# Mutating a minibinder against an arsenical resistance repressor

The starting design is an 89-residue minibinder that lays two helices and their connecting loop against a Corynebacterium protein of the arsenical resistance operon repressor family.

Target: MSRVTLSATQHSKASNLFKALADPTRLRILYMIARRGEDNICACDLSEALNVSAPTITHHMKRLSAAGLVDREQHGKWAYYSVNSAQFERVEAIIASID

Starting design: SVRRRRRDLRRPYRMLKSIILEAPGLFSADELRQIAQASKNIAAMLRGIREEEGEEDEEEEDDELNLSNPRDRRFYRLMEAYIAGLLNQ

Predicted complex (target, then binder):
Amino acid sequence: MSRVTLSATQHSKASNLFKALADPTRLRILYMIARRGEDNICACDLSEALNVSAPTITHHMKRLSAAGLVDREQHGKWAYYSVNSAQFERVEAIIASID
Amino acid sequence: SVRRRRRDLRRPYRMLKSIILEAPGLFSADELRQIAQASKNIAAMLRGIREEEGEEDEEEEDDELNLSNPRDRRFYRLMEAYIAGLLNQ
């Protein structure tokens, strides 16, 4: 017996999460942030490690933040990022209702 | 820890595979393409993590793509068809 309907809000949140994960560079960025555990990482470190321009890193970080997958914290002129797992857990719960 | 990092990716992978196999009607063709691409990206990342850690990974069929498994072969075929734009739902 299937549960059929997602609300428009649930559907939109799930779709935004999937789009954020569909880019392989963006997924690598998320993984690198997750590897730091509680340590924050700056965009410059990501740019150097991935050999990707700083504007490109900034673009991906905006997409990840909009999907709720990373938190941004401004420390003076430097921005630092950490993983936010709450959106994963929310979408996972939605999908689990199909069970 | 290394076990926690693997677990953090295995759940989304199972979720996306389940959508493609069990509930594709919940999403549009464009969304299913994104789901399939995300599935492929995560599977590739899980394989890379496994190669770093060694081989304690046969506990669950749904943790990684295993083409000896008929369910995973069907998933793989559907995943690639959605990515290529060959399925219109």

Helix 1 reaches from target Y31 and R35 to target I95, the loop covers target V4 and L6, and helix 2 runs from target H11 to Y31. All structures and outcomes here are computed predictions, with no binding measured.

## R5F

Binder R5, in helix 1, lies against target R35. Where does R5F land relative to the start?

Far above it in predicted binding, so it becomes the current lead. F5 nestles against target L30, Y31 and A34, probably trading charge repulsion for hydrophobic burial.

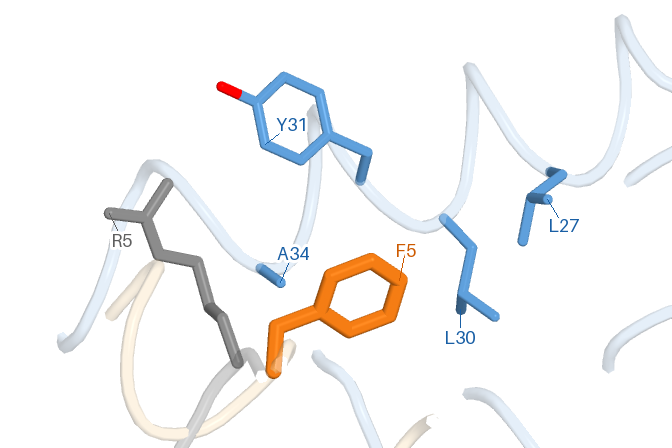
R5F beside target L27, L30, Y31 and A34, with the old side chain gray, the new orange and the target's residues blue. The close-ups each come from a single predicted structure, whose polar contacts are dashed; the text goes by what most predictions agree on, which may be fewer bonds.

## R4N/Q37K

Binder R4 (helix 1) grazes target S85, and binder Q37 (helix 2) grazes target A22. Can R4N/Q37K be made without losing binding?

Yes, predicted binding holds steady, and the lead stays. Neither new residue keeps a stable contact, suggesting both positions are peripheral.

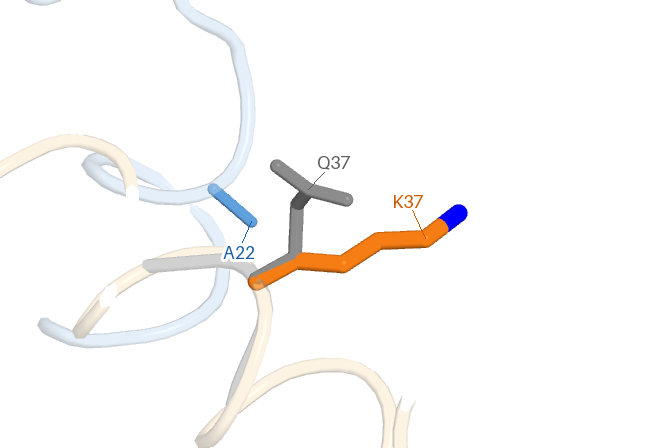
Q37K beside target A22.

## R11L

Binder R11, in helix 1, forms a salt bridge with target E92 and touches target F88, E89 and V91. How does R11L alter the interaction?

Its modelled strength hardly changes, and the mutation is not kept. L11 touches only target E92, and binder R14 loses its own bridge to that residue, so these charge pairs appear dispensable.

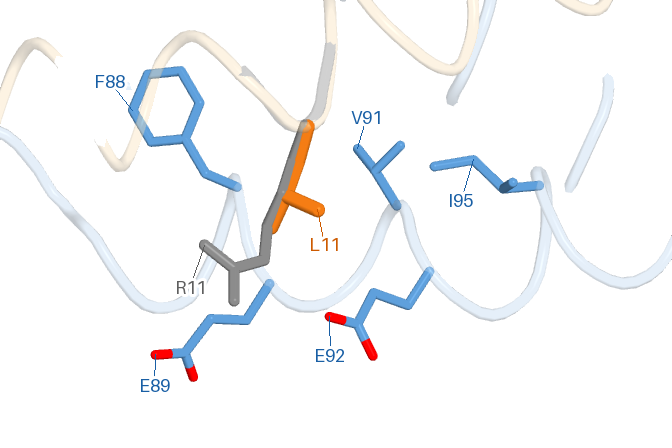
R11L with target F88, E89, V91, E92 and I95.

## F5S

Binder F5 rests on target L30, Y31 and A34. Is F5S an upgrade?

No, it is a large predicted downgrade. Serine touches target A34 and R35, while binder V2 loses its contacts. Serine is uncharged too, so the ring's value probably goes beyond removing repulsion.

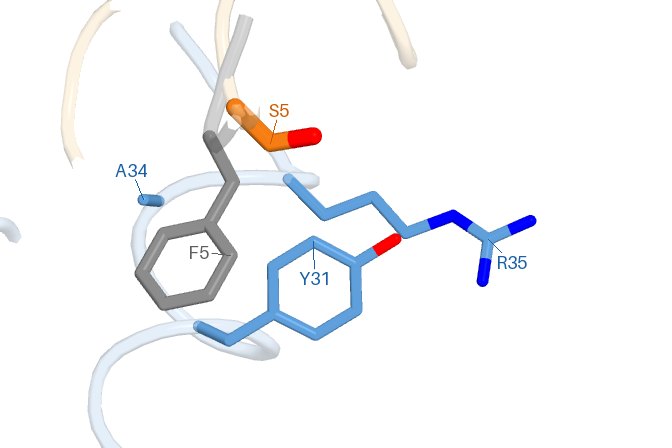
F5S with target Y31, A34 and R35.

## E31D

Binder E31, in helix 2, leans on target F18. Does E31D leave the target bound more firmly?

No, about as firmly in the prediction, so E31 stays. The shorter acid still reaches target F18, which may explain the tie.

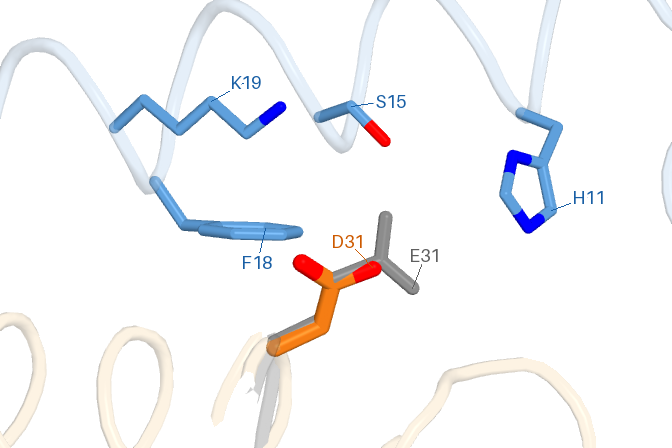
E31D near target H11, S15, F18 and K19.

## D8Q/E22N

In helix 1, binder D8 hydrogen-bonds to target S85 and touches target F88, while binder E22 meets target I98. Would D8Q/E22N compromise the hold?

Yes, the hold is expected to weaken. Q8 touches target S85 without the hydrogen bond, and N22 only brushes target M1. The lost bond may matter, but either mutation could be responsible.

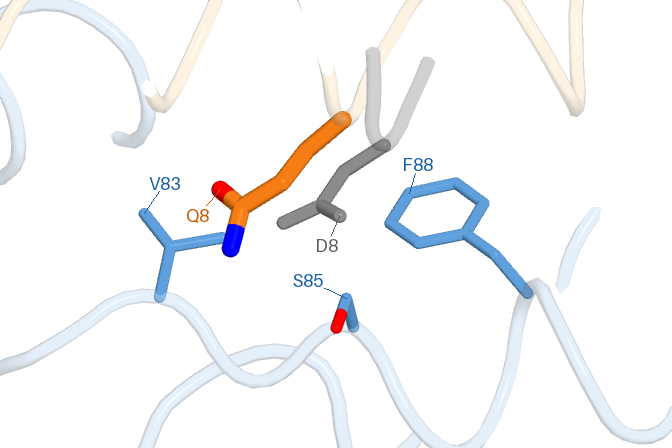
D8Q with target V83, S85 and F88.

## S1L/A38L

Binder S1 makes a backbone hydrogen bond with target A34, and binder A38, in helix 2, sits against target F18, L21 and A22. Where does S1L/A38L land against the current lead?

Far below it in predicted binding. The binder cannot be placed reliably. Leucine plausibly overfills the space around A38, though this step does not separate the two mutations.

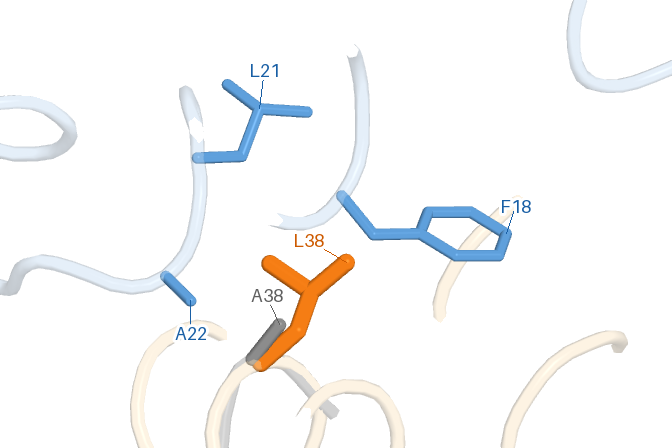
A38L with target F18, L21 and A22.

## R4L

Binder R4 only skims target S85. Can R4L be made at no cost to binding?

Yes, binding is predicted to stay level, and the lead is unchanged. Leucine skims the same residue, apparently finding little to bury.

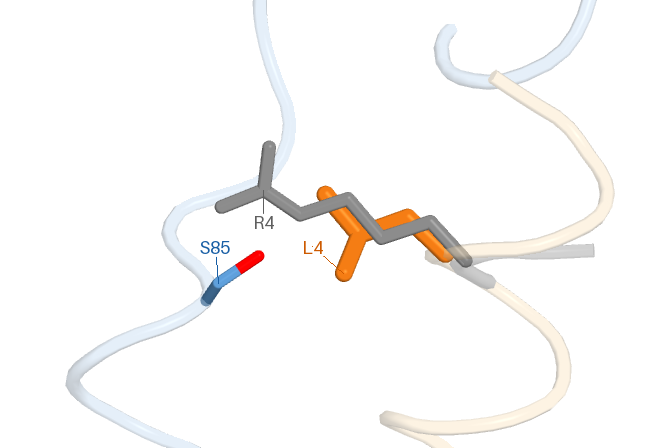
R4L beside target S85.

## E31F/I49Y

In helix 2, binder E31 touches target F18 and binder I49 touches target Y31. What does E31F/I49Y do to the interaction?

The modelled interaction is greatly diminished, with no dependable binding arrangement. One or both rings may be too bulky, but there are no reliable contacts to show it.

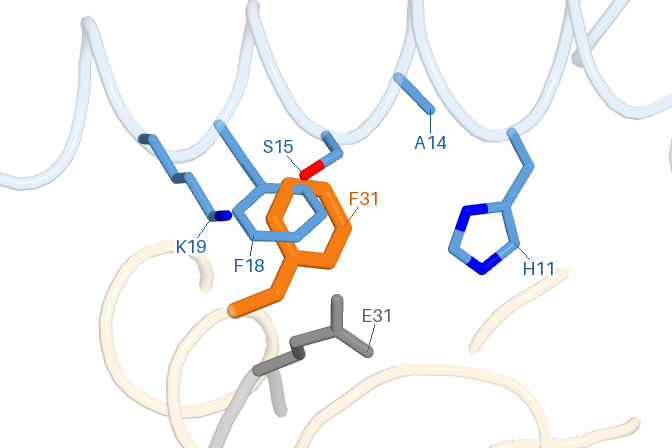
E31F, laid onto the earlier pose, near target H11, S15, F18 and K19.

## M45Q

Binder M45, in helix 2, lies across target L27, R28 and Y31. Is M45Q an improvement?

No, predicted binding falls steeply. Glutamine still reaches target L27 and Y31, but its polar amide probably suits those greasy surfaces poorly.

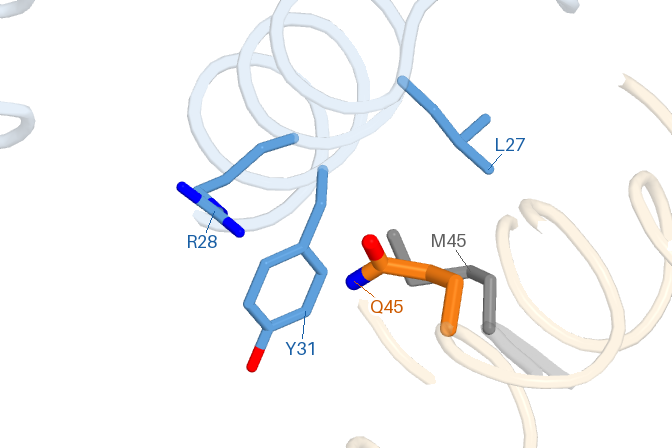
M45Q with target L27, R28 and Y31.

## I42Q

Binder I42, in helix 2, lightly touches target L21 and L27. Does I42Q give a firmer grip?

No, the computed grip is far weaker, and the binder's placement becomes uncertain. Such light contacts do not explain the loss; isoleucine may support the binder's own packing.

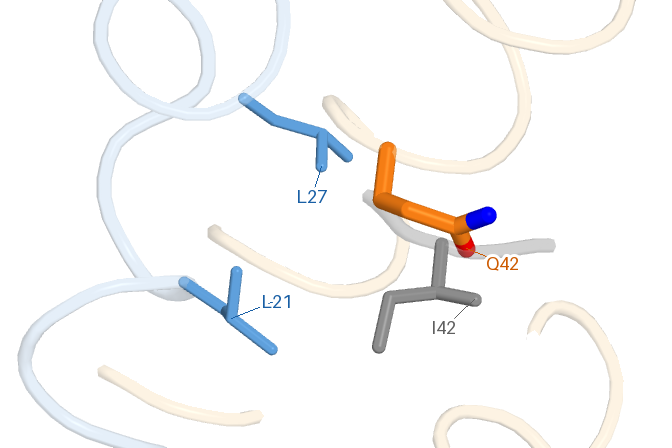
I42Q, laid onto the earlier pose, beside target L21 and L27.

## F5Y

Binder F5 sits among target L30, Y31 and A34. Would F5Y loosen the hold?

Yes, the predicted hold loosens. Tyrosine keeps those contacts and hydrogen-bonds to the backbone of target L27, but binder L9, R11 and R14 lose some packing. Accommodating the hydroxyl may nudge helix 1.

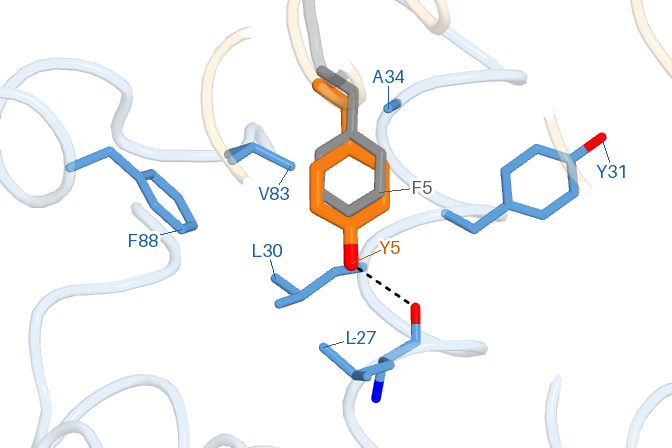
F5Y among target L27, L30, Y31, A34, V83 and F88.

## D8G/F27L

Binder D8 bonds to target S85, and binder F27, in the loop, covers target L6, H11 and F18. Where does D8G/F27L rank?

Far below the current lead in predicted binding, with no trustworthy pose. Glycine could destabilize helix 1 and leucine could underfill the ring's site; their shares are unknown.

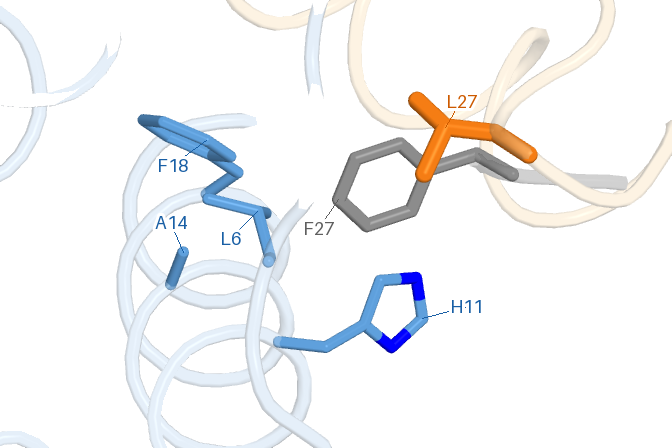
F27L with target L6, H11, A14 and F18.

## L16A/G48R

Binder L16 (helix 1) touches target F18, while binder G48 (helix 2) has no lasting target contact. Can L16A/G48R be made without sacrificing binding?

Yes, binding is predicted to improve, and this becomes the current lead. A16 still touches target F18, and binder M15 and I19 now reach it too, perhaps because alanine makes room. R48 sits near the like-charged target R28, which offers no obvious benefit, but neither mutation is tested alone.

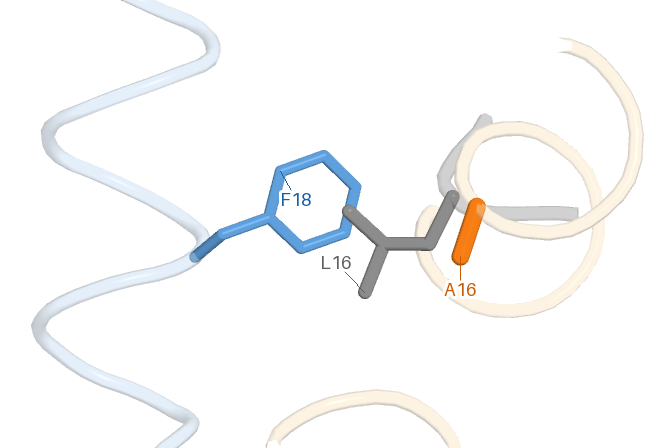
L16A beside target F18.

## L9Y/Q34K

Binder L9 (helix 1) brushes target L27 and F88, and binder Q34 (helix 2) brushes target F18, K19 and A22. How does L9Y/Q34K affect the interaction?

It is sharply weakened in the prediction. The binder shifts, neither new residue holds a contact, and binder V2 and D8 lose packing. Tyrosine may crowd the interface, or lysine may repel target K19.

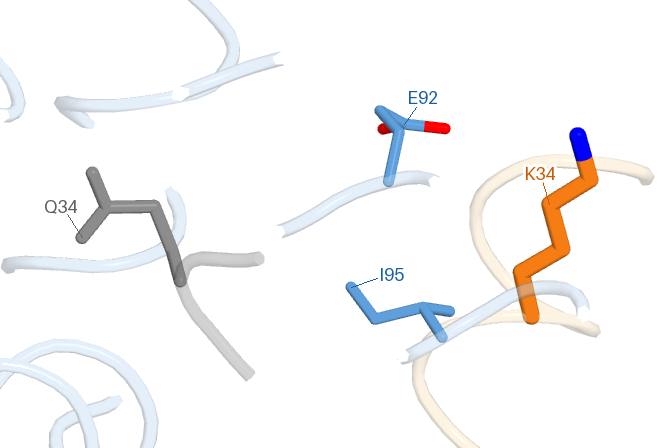
Q34K, with the old binder laid onto the new pose, and target E92 and I95.

## E31L/E52L

In the current lead's helix 2, E31 hydrogen-bonds to target H11 and E52 to target Y31. Is E31L/E52L an upgrade?

No, it is a predicted sideways move and is not kept. L31 meets target S15 and K19, L52 rests on target Y31, and binder R48 no longer sits near target R28. Packing and eased repulsion may offset the lost bonds.

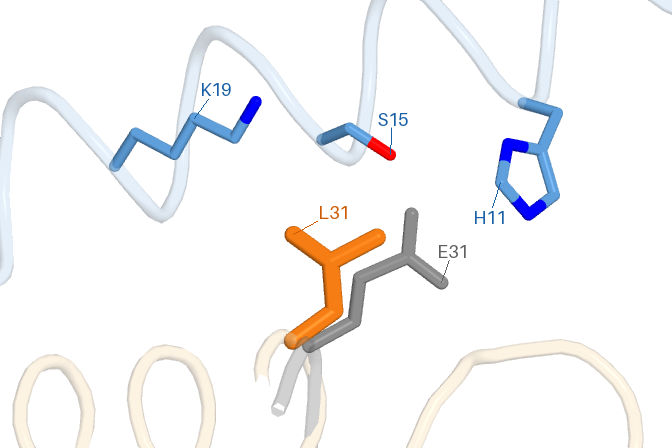
E31L with target H11, S15 and K19.

## R5F/L16A/G48R

The best design of the series carries R5F/L16A/G48R and is predicted to bind far better than the start.

Final design: SVRRFRRDLRRPYRMAKSIILEAPGLFSADELRQIAQASKNIAAMLRRIREEEGEEDEEEEDDELNLSNPRDRRFYRLMEAYIAGLLNQ

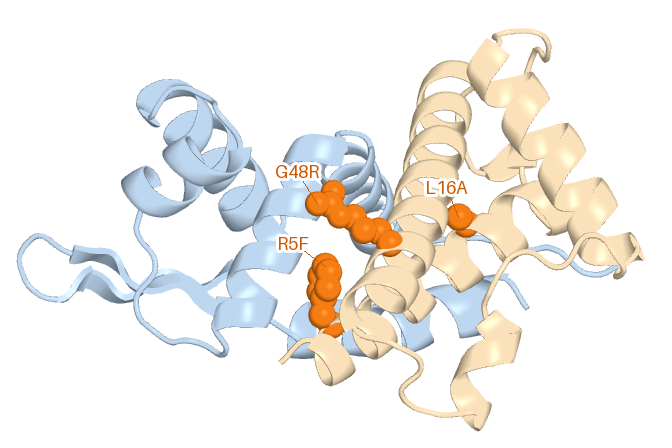
The final complex, target pale blue and binder pale orange, with R5F, L16A and G48R as orange spheres.

What does this target want from a binder?

The predictions favor phenylalanine at binder position 5, against target L30, Y31 and A34, over arginine, serine or tyrosine. They also favor hydrophobic M45, across target L27 and Y31, and neighboring binder I42; glutamine is costly at either. Around target F18, the preferred design combines hydrophobic binder M15, I19 and I35 with small A16 and A38, while binder F27 covers target L6 and H11 and binder D8 bonds to target S85. Support for those alanines, F27 and D8 comes only from paired mutations.

Binder positions 4, 11, 31, 37 and 52 accept some substitutions with little predicted effect. The predictions argue against a positive charge facing target R35 and, less certainly because the mutations come in pairs, against extra bulk at binder positions 9, 38 and 49 or a ring at 31.